The target is RNA 2',3'-cyclic phosphodiesterase from Sporomusaceae.

Target sequence: MRLFIGIELPEQIIAELHSLQNLLRKKVRRGRFPSKHNLHLTLQFLGETSENRIEDIIRLLQTVAKVNSPFKLSFNAHLGSFGHKNPVRVVWVGVKGEMEVLLQLQTSIVGRMQELGFPAETRGYHPHVTLARDVDFIDKDFLLDQEEGEFDIGQLSCFNIDHFCLLSSNVEQGKRIYNIVETFKLIDTDTK

Starting minibinder sequence: MITVAFEIEGDTYVYVLPEEEVRKPLLLLIYNRDEGKHFLVKSFINKETGEPDAIYRQVEVNQ

This is the structural model for those sequences.
Amino acid sequence: MRLFIGIELPEQIIAELHSLQNLLRKKVRRGRFPSKHNLHLTLQFLGETSENRIEDIIRLLQTVAKVNSPFKLSFNAHLGSFGHKNPVRVVWVGVKGEMEVLLQLQTSIVGRMQELGFPAETRGYHPHVTLARDVDFIDKDFLLDQEEGEFDIGQLSCFNIDHFCLLSSNVEQGKRIYNIVETFKLIDTDTK
Amino acid sequence: MITVAFEIEGDTYVYVLPEEEVRKPLLLLIYNRDEGKHFLVKSFINKETGEPDAIYRQVEVNQ
């Protein structure tokens, strides 16, 4: 199974990000846009994983959930990118808000997954939501000139994070589908 | 120049093409580097709707 650990986005946020994808489509000579149903915030990619390991993964992720509190996020005002120019490999929006809580959660997940033999990423964690891939912008300086252009991310809503998921990435009936394997509810530390 | 969009395996592929190329049947070879897949796309005008449409299939690219 191809597994990752991530945060589901609320439907209102998905709708806002999909509207942003539609605006971005007007700025590209070419690009590949994931389905709105696949928009998510990744915490850790696990990769191809044998099914007999899932029970141990779930057990350790439950321990992470018990010691991490719910938190709030919002989005950065500007788009970012990964990869080379022409095409830009990934165009994304970054998150802001209770970043210390998000980073503590992510660090805890990575640490527990290392106990099972999943390597920690040596590069820093850059939380983001991917909007498009393999993008050639009509204006090659579009990302550099965001503040000067008419492209406005707009006022994307804040949202609450009260759980995270273990997900599998599958191709079903010719479509990339993310299935929830297990949901892990975050615990308000004030309730103890 | 006009923007065309078509769905392949859940993703929306967007291209800006000359209008004269879109009015004729068009054949595109598309590569998805994340999946390692090639798709052959045939674009056409749907006779019933008058709107652009497309069909596609996965292909192997041989040396």

All structures and changes in binding described here are computed predictions, not measurements.

For the V14H, Y15W variant, predicted binding to the target deteriorates sharply. Both edits lie in the binder's second strand, where Val14 rests against the target's Arg25, Val28 and Phe33 and forms a backbone hydrogen bond with its Gly31, while Tyr15 lies against target Arg30. The variant has no reliable bound pose. A polar histidine may suit valine's largely nonpolar site poorly, but the tryptophan could also contribute. The starting design stays.

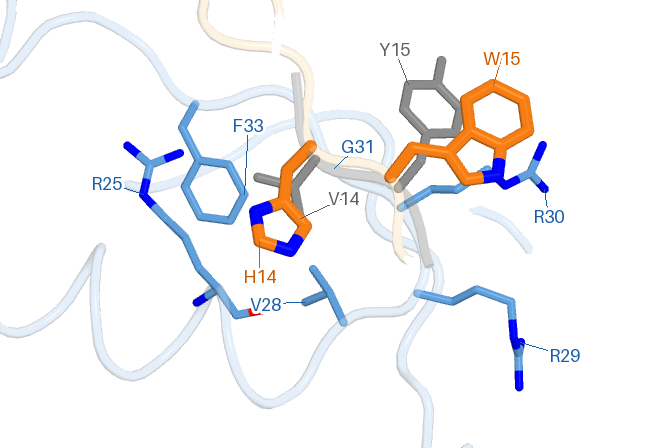
V14H and Y15W near target Arg25, Val28, Arg30 and Phe33, with old side chains in gray, new ones in orange and target residues in blue. These views use one predicted model apiece and draw its polar contacts as dashes; only those that persist from model to model count as bonds in the text.

The binder is altered by G10S. Its predicted grip on the target is thereby tightened. Gly10, in the loop before the second strand, only grazes the target. Serine makes a backbone hydrogen bond with target Ser35, lies against target Arg176 and hydrogen bonds to that arginine's backbone, so a small polar side chain seems to anchor the loop. Binder Glu9 also gains contact with target Val171, while binder Val14 loses target Val28 and binder Lys37 comes near the like-charged Arg176. G10S is carried forward.

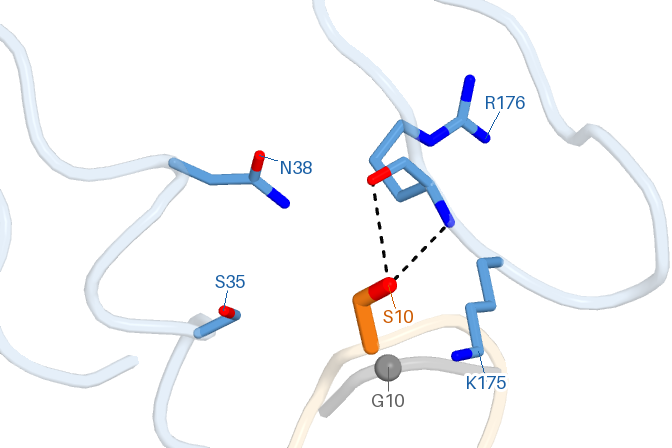
G10S with target Ser35, Asn38, Lys175 and Arg176.

Versus the best design so far, the Y13K, D34S variant is predicted to be a much weaker binder. Binder Tyr13 lies against target Arg32, and Asp34, in a binder loop, forms salt bridges with the target's Arg32, Arg89 and Arg133. After the edits, no dependable pose emerges. Adding a positive charge and removing a negative one beside these arginines is a plausible cause, though the effects cannot be separated.

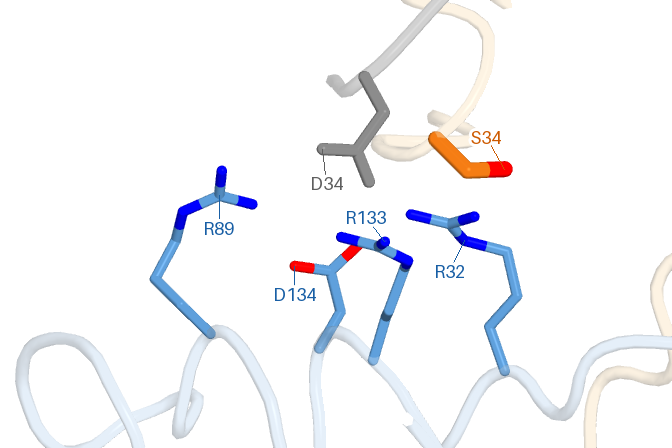
D34S laid onto the earlier design's pose, with target Arg32, Arg89, Arg133 and Asp134.

For the T12D, V14S variant, modelled binding falls steeply. Binder Thr12 pairs its backbone with target Phe33, and binder Val14 touches that residue and target Arg25. The variant cannot be placed on the target with confidence. Serine gives up valine's nonpolar surface, and both new residues favor strands less than the old ones, so the pairing may be undermined.

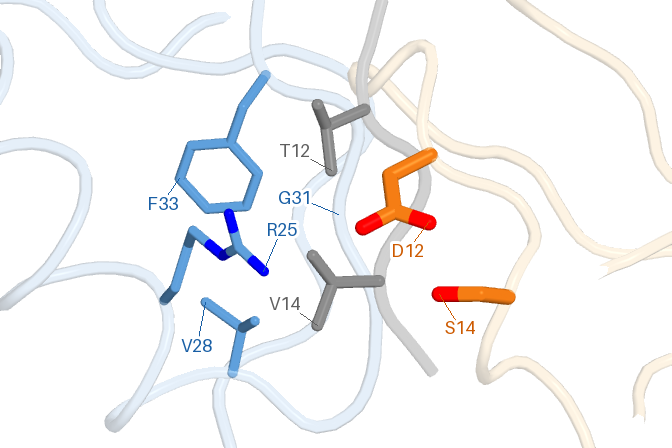
V14S and T12D laid onto the earlier design's pose, with target Arg25, Val28, Gly31 and Phe33.

The binder is altered by V16L and E35P, and its computed grip loosens. Leucine keeps Val16's backbone hydrogen bond and packing with target Arg29 and also reaches target Ile138. In the binder's loop, however, proline gives up Glu35's salt bridges to target Arg2 and Arg176, and neighboring Asp34 loses its bridge to target Arg32. The lost charge pairing probably outweighs any added packing.

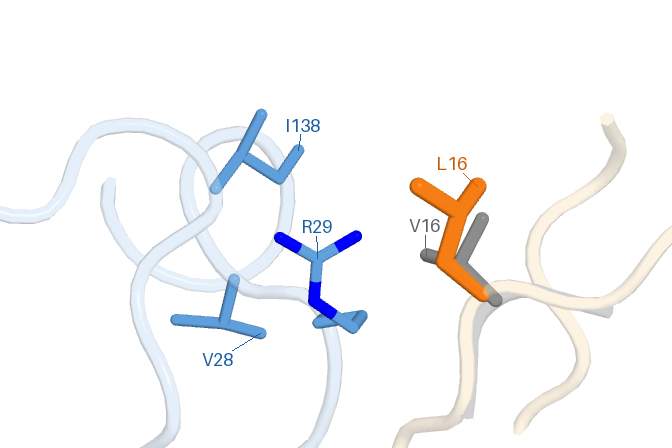
V16L with target Val28, Arg29 and Ile138.

Versus the best design so far, the T12K, Y15W variant is expected to be the weaker binder. Tryptophan lies against target Arg30 as Tyr15 does. Lysine keeps Thr12's backbone bond to target Phe33 and reaches target Arg25, putting like charges together, which may explain the decline. The pose survives with Trp15, which points toward His14 as the greater problem in the V14H, Y15W variant.

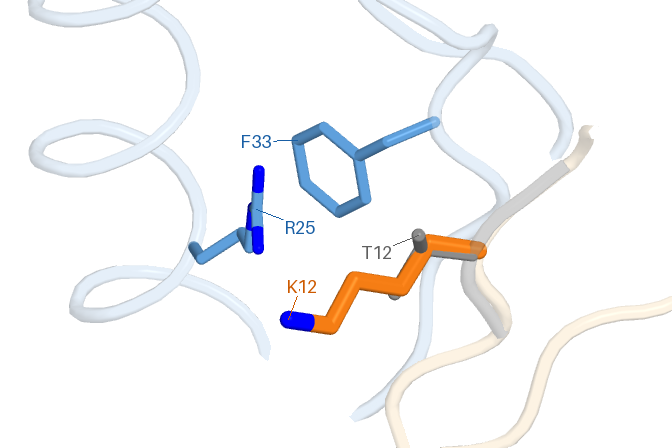
T12K with target Arg25 and Phe33.

For the T12E, V14I variant, predicted binding deteriorates greatly. The binder's Thr12 and Val14 pair with the backbone of target Phe33 and Gly31, but the variant yields no trustworthy pose. The contacts do not explain this, since isoleucine resembles valine and glutamate might be expected to suit nearby target Arg25.

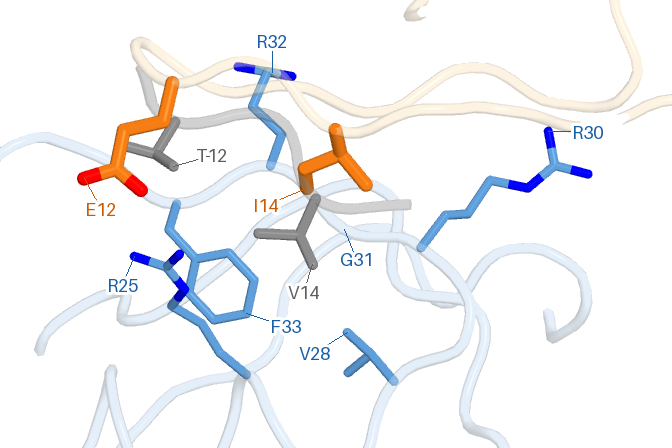
V14I and T12E laid onto the earlier design's pose, with target Arg25, Val28, Gly31 and Phe33.

The binder is altered by V16W and E35G. Its modelled grip is thereby loosened considerably. Tryptophan retains Val16's contacts with target Arg29 and adds target Ile138, while glycine abandons Glu35's salt bridges to target Arg2 and Arg176. Binder Asp34 also loses target Arg133, and binder Glu9 loses target Val171. Again, a larger residue at position 16 does not appear to make up for a disturbed acidic loop.

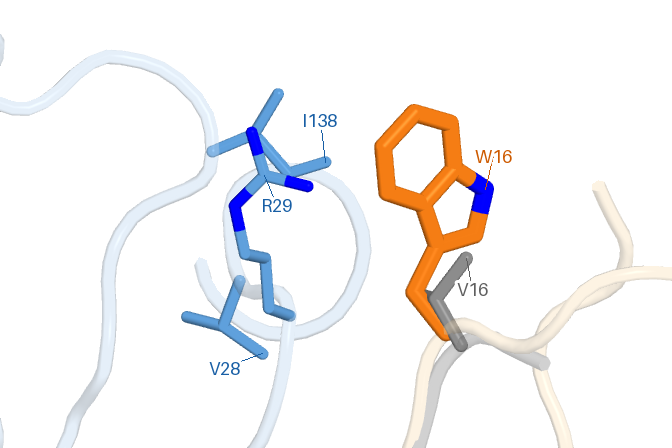
V16W with target Val28, Arg29 and Ile138.

Versus the best design so far, the Y13V variant is predicted to bind far more weakly. This edit alone, which removes the binder's aromatic ring from target Arg32, leaves no reliable pose. Valine suits a strand well, so the likely loss is the ring itself, whose broad face can support an arginine's long side chain and flat charged group.

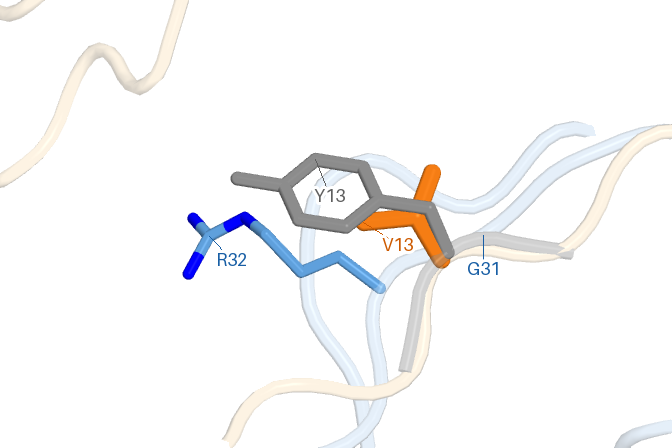
Y13V with target Gly31 and Arg32.

For the V14L, V16Q variant, computed binding persists about unchanged. Like Val14, leucine touches target Arg25 and Phe33 and keeps the backbone bond to target Gly31. Glutamine preserves Val16's backbone bond and packing with target Arg29. Position 14 can evidently take another aliphatic residue, at least in this pairing, and position 16 need not be hydrophobic. With no gain, neither edit is kept.

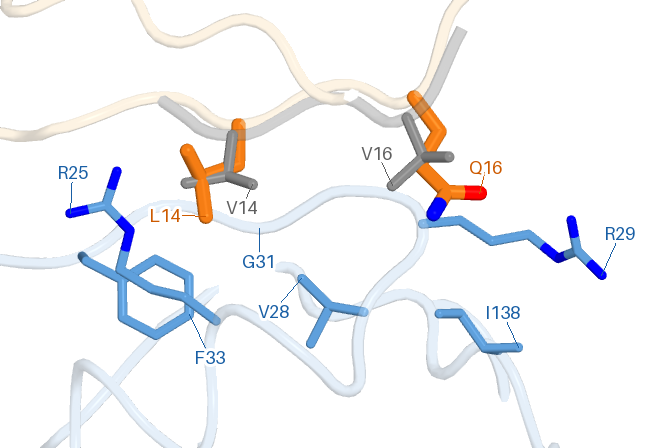
V14L and V16Q with target Arg25, Arg29, Gly31 and Phe33.

The binder is altered by S10L and Y13N, and its predicted grip becomes far looser. Leucine lacks the hydroxyl that Ser10 offers beside target Arg176, and asparagine lacks the ring that Tyr13 lays against target Arg32. No convincing pose remains. Given Y13V, losing the ring could be enough, so this says little about leucine at position 10.

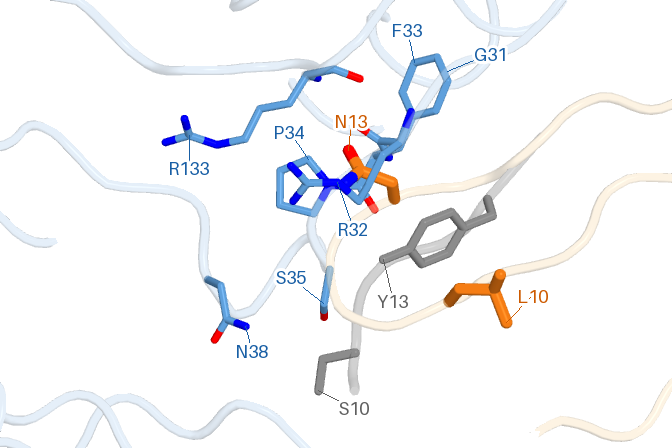
S10L and Y13N laid onto the earlier design's pose, with target Arg32, Phe33, Ser35 and Asn38.

Versus the best design so far, the D34A variant is expected to be a much weaker binder. Binder Asp34 pairs with target Arg32, Arg89 and Arg133, whereas alanine only brushes target Arg2. This single edit shows how much the predictions depend on that aspartate. Its attraction to the arginine cluster apparently far outweighs its closeness to the target's like-charged Asp134.

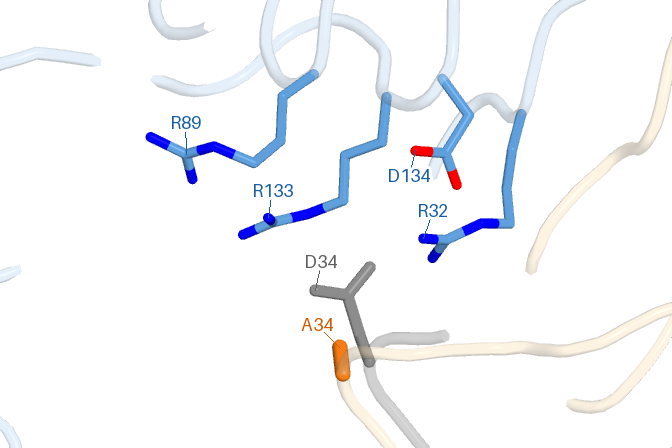
D34A with target Arg32, Arg89, Arg133 and Asp134.

For the S10G, I30V variant, modelled binding drops sharply. Returning to glycine removes Ser10's hydrogen bonds to target Ser35 and Arg176, and binder Glu9 loses its contacts with target Val171 and Gly174. Position 30, in the binder's third strand, has no steady target contact with either side chain. The result agrees with the earlier benefit of serine, although I30V may add a cost within the binder's fold.

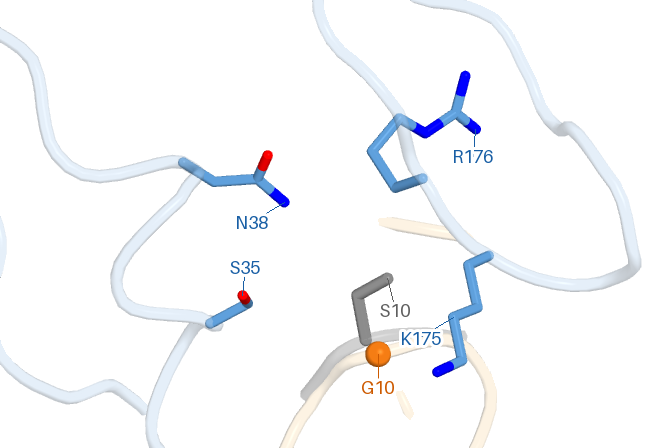
S10G with target Ser35, Asn38, Lys175 and Arg176.

The binder is altered by T12L and I55T. Its computed grip is thereby tightened. Leucine keeps Thr12's backbone bond to target Phe33 and adds packing against Arg25 in a target helix, reaching it as lysine did but without the positive charge. Position 55, in the binder's fifth strand, makes no steady target contact before or after. The new packing is the visible explanation, but neither edit is tested alone. Both are carried forward.

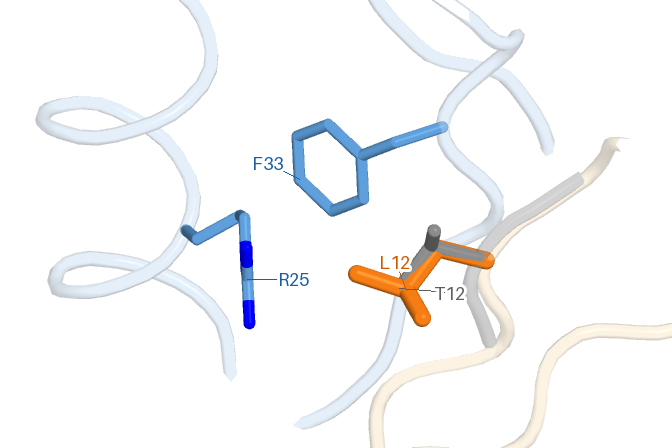
T12L with target Arg25 and Phe33.

Versus the best design so far, the D11K, E35Y variant is predicted to be a far weaker binder. Binder Asp11, at the start of the second strand, forms a salt bridge with target Arg32, and binder Glu35 pairs with target Arg2 and Arg176. With one charge reversed and the other removed, the variant finds no credible pose, probably because it no longer complements this positive surface.

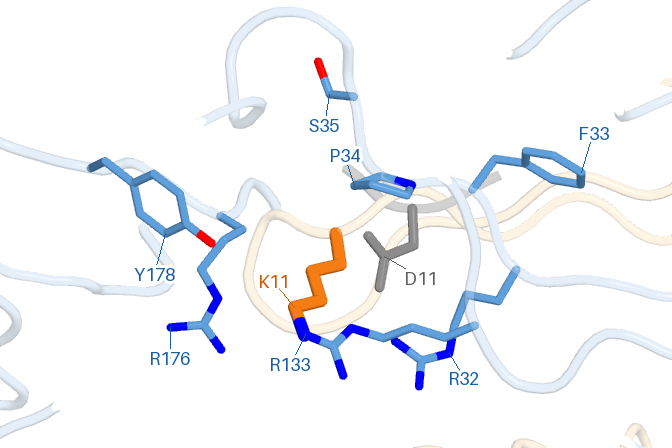
D11K laid onto the earlier design's pose, with target Arg32, Phe33, Arg133 and Arg176.

For the S43V, Q58E variant, predicted binding improves. These positions lie in the binder's fourth and fifth strands, and neither touches the target steadily before or after. The only contact change is that binder Asn32 leaves target Arg32, which does not explain the gain. Valine may steady its strand, and glutamate may add long-range attraction, but both ideas are conjecture. Both edits are carried forward.

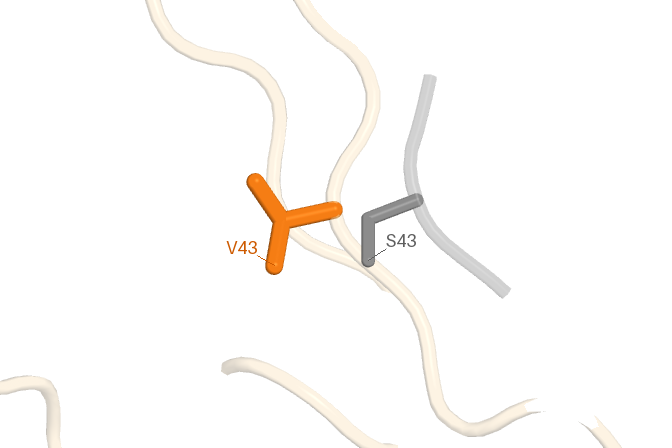
S43V, with no target residue close enough to be drawn.

The binder is altered by E7T and L12V, and its modelled grip stays about as it was. Glu7, in the binder's first strand, only skims target Lys175, and threonine makes no steady contact. Valine keeps Leu12's backbone bond to target Phe33 but no longer reaches target Arg25. That packing therefore seems dispensable here, which cautions against crediting it with the whole earlier gain. Neither edit is kept.

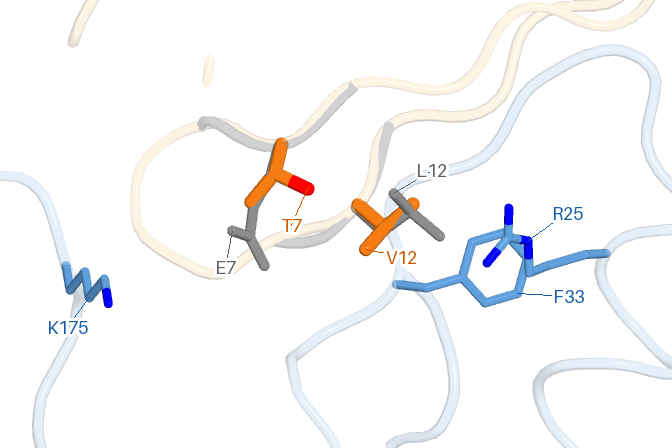
L12V and E7T with target Arg25, Phe33 and Lys175.

Versus the best design so far, the S10D, L12E variant is expected to be the weaker binder. Aspartate keeps the backbone bond to target Ser35, adds a hydrogen bond to target Asn38 and touches target Lys175 and Arg176, but loses Ser10's bond to the Arg176 backbone. Glutamate trades Leu12's packing on target Arg25 for a salt bridge. The new polar contacts may not repay the cost of drawing charged groups out of water, though either edit could be responsible.

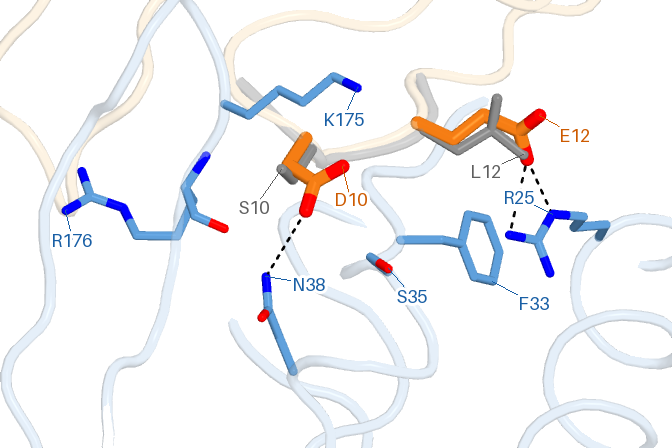
S10D and L12E with target Arg25, Phe33, Ser35, Asn38, Lys175 and Arg176.

The best design overall is the S43V, Q58E variant, which also carries G10S, T12L and I55T. It has a confidently modelled interface and is predicted to bind far better than the starting design.

Final sequence: MITVAFEIESDLYVYVLPEEEVRKPLLLLIYNRDEGKHFLVKVFINKETGEPDATYREVEVNQ

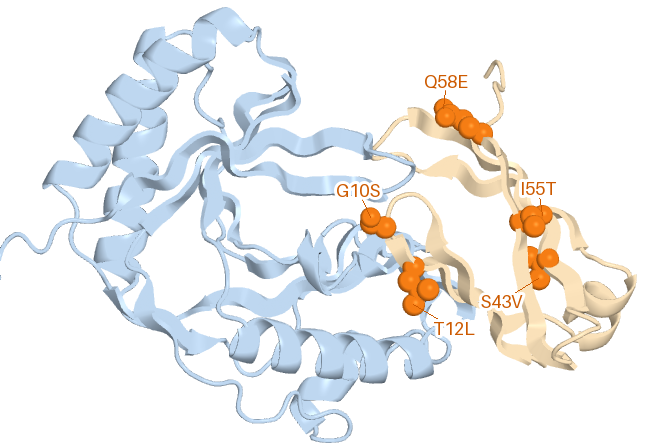
The final complex, with the target in pale blue, the binder in pale orange and side chains that differ from the start as orange spheres.

The predictions favor a binder strand whose positions 12, 14 and 16 pair with the backbone of target Phe33, Gly31 and Arg29. Along it, they favor the aromatic Tyr13 against target Arg32, valine or leucine at position 14, and an uncharged residue such as leucine or valine at position 12. Tyr15 covers target Arg30, with no sign that tryptophan helps, and position 16 tolerates glutamine. In the preceding binder loop, they favor the small, hydrogen-bonding Ser10 beside target Ser35 and Arg176.

They also favor acidic side chains at particular places: binder Asp34 at target Arg32 and Arg133, Asp11 at target Arg32, and Glu35 at target Arg2 and Arg176. The evidence is firmest for Ser10, Tyr13 and Asp34, whose positions are each tested alone. Val43, Thr55 and Glu58 come with predicted gains, but their roles remain unexplained.

The changes to avoid are removing the ring at binder position 13, stripping those acids, placing lysine beside the target's arginines, and probably making position 14 polar. Extra negative charge is not automatically helpful, since every variant with an acid at position 10 or 12 is predicted to bind less well.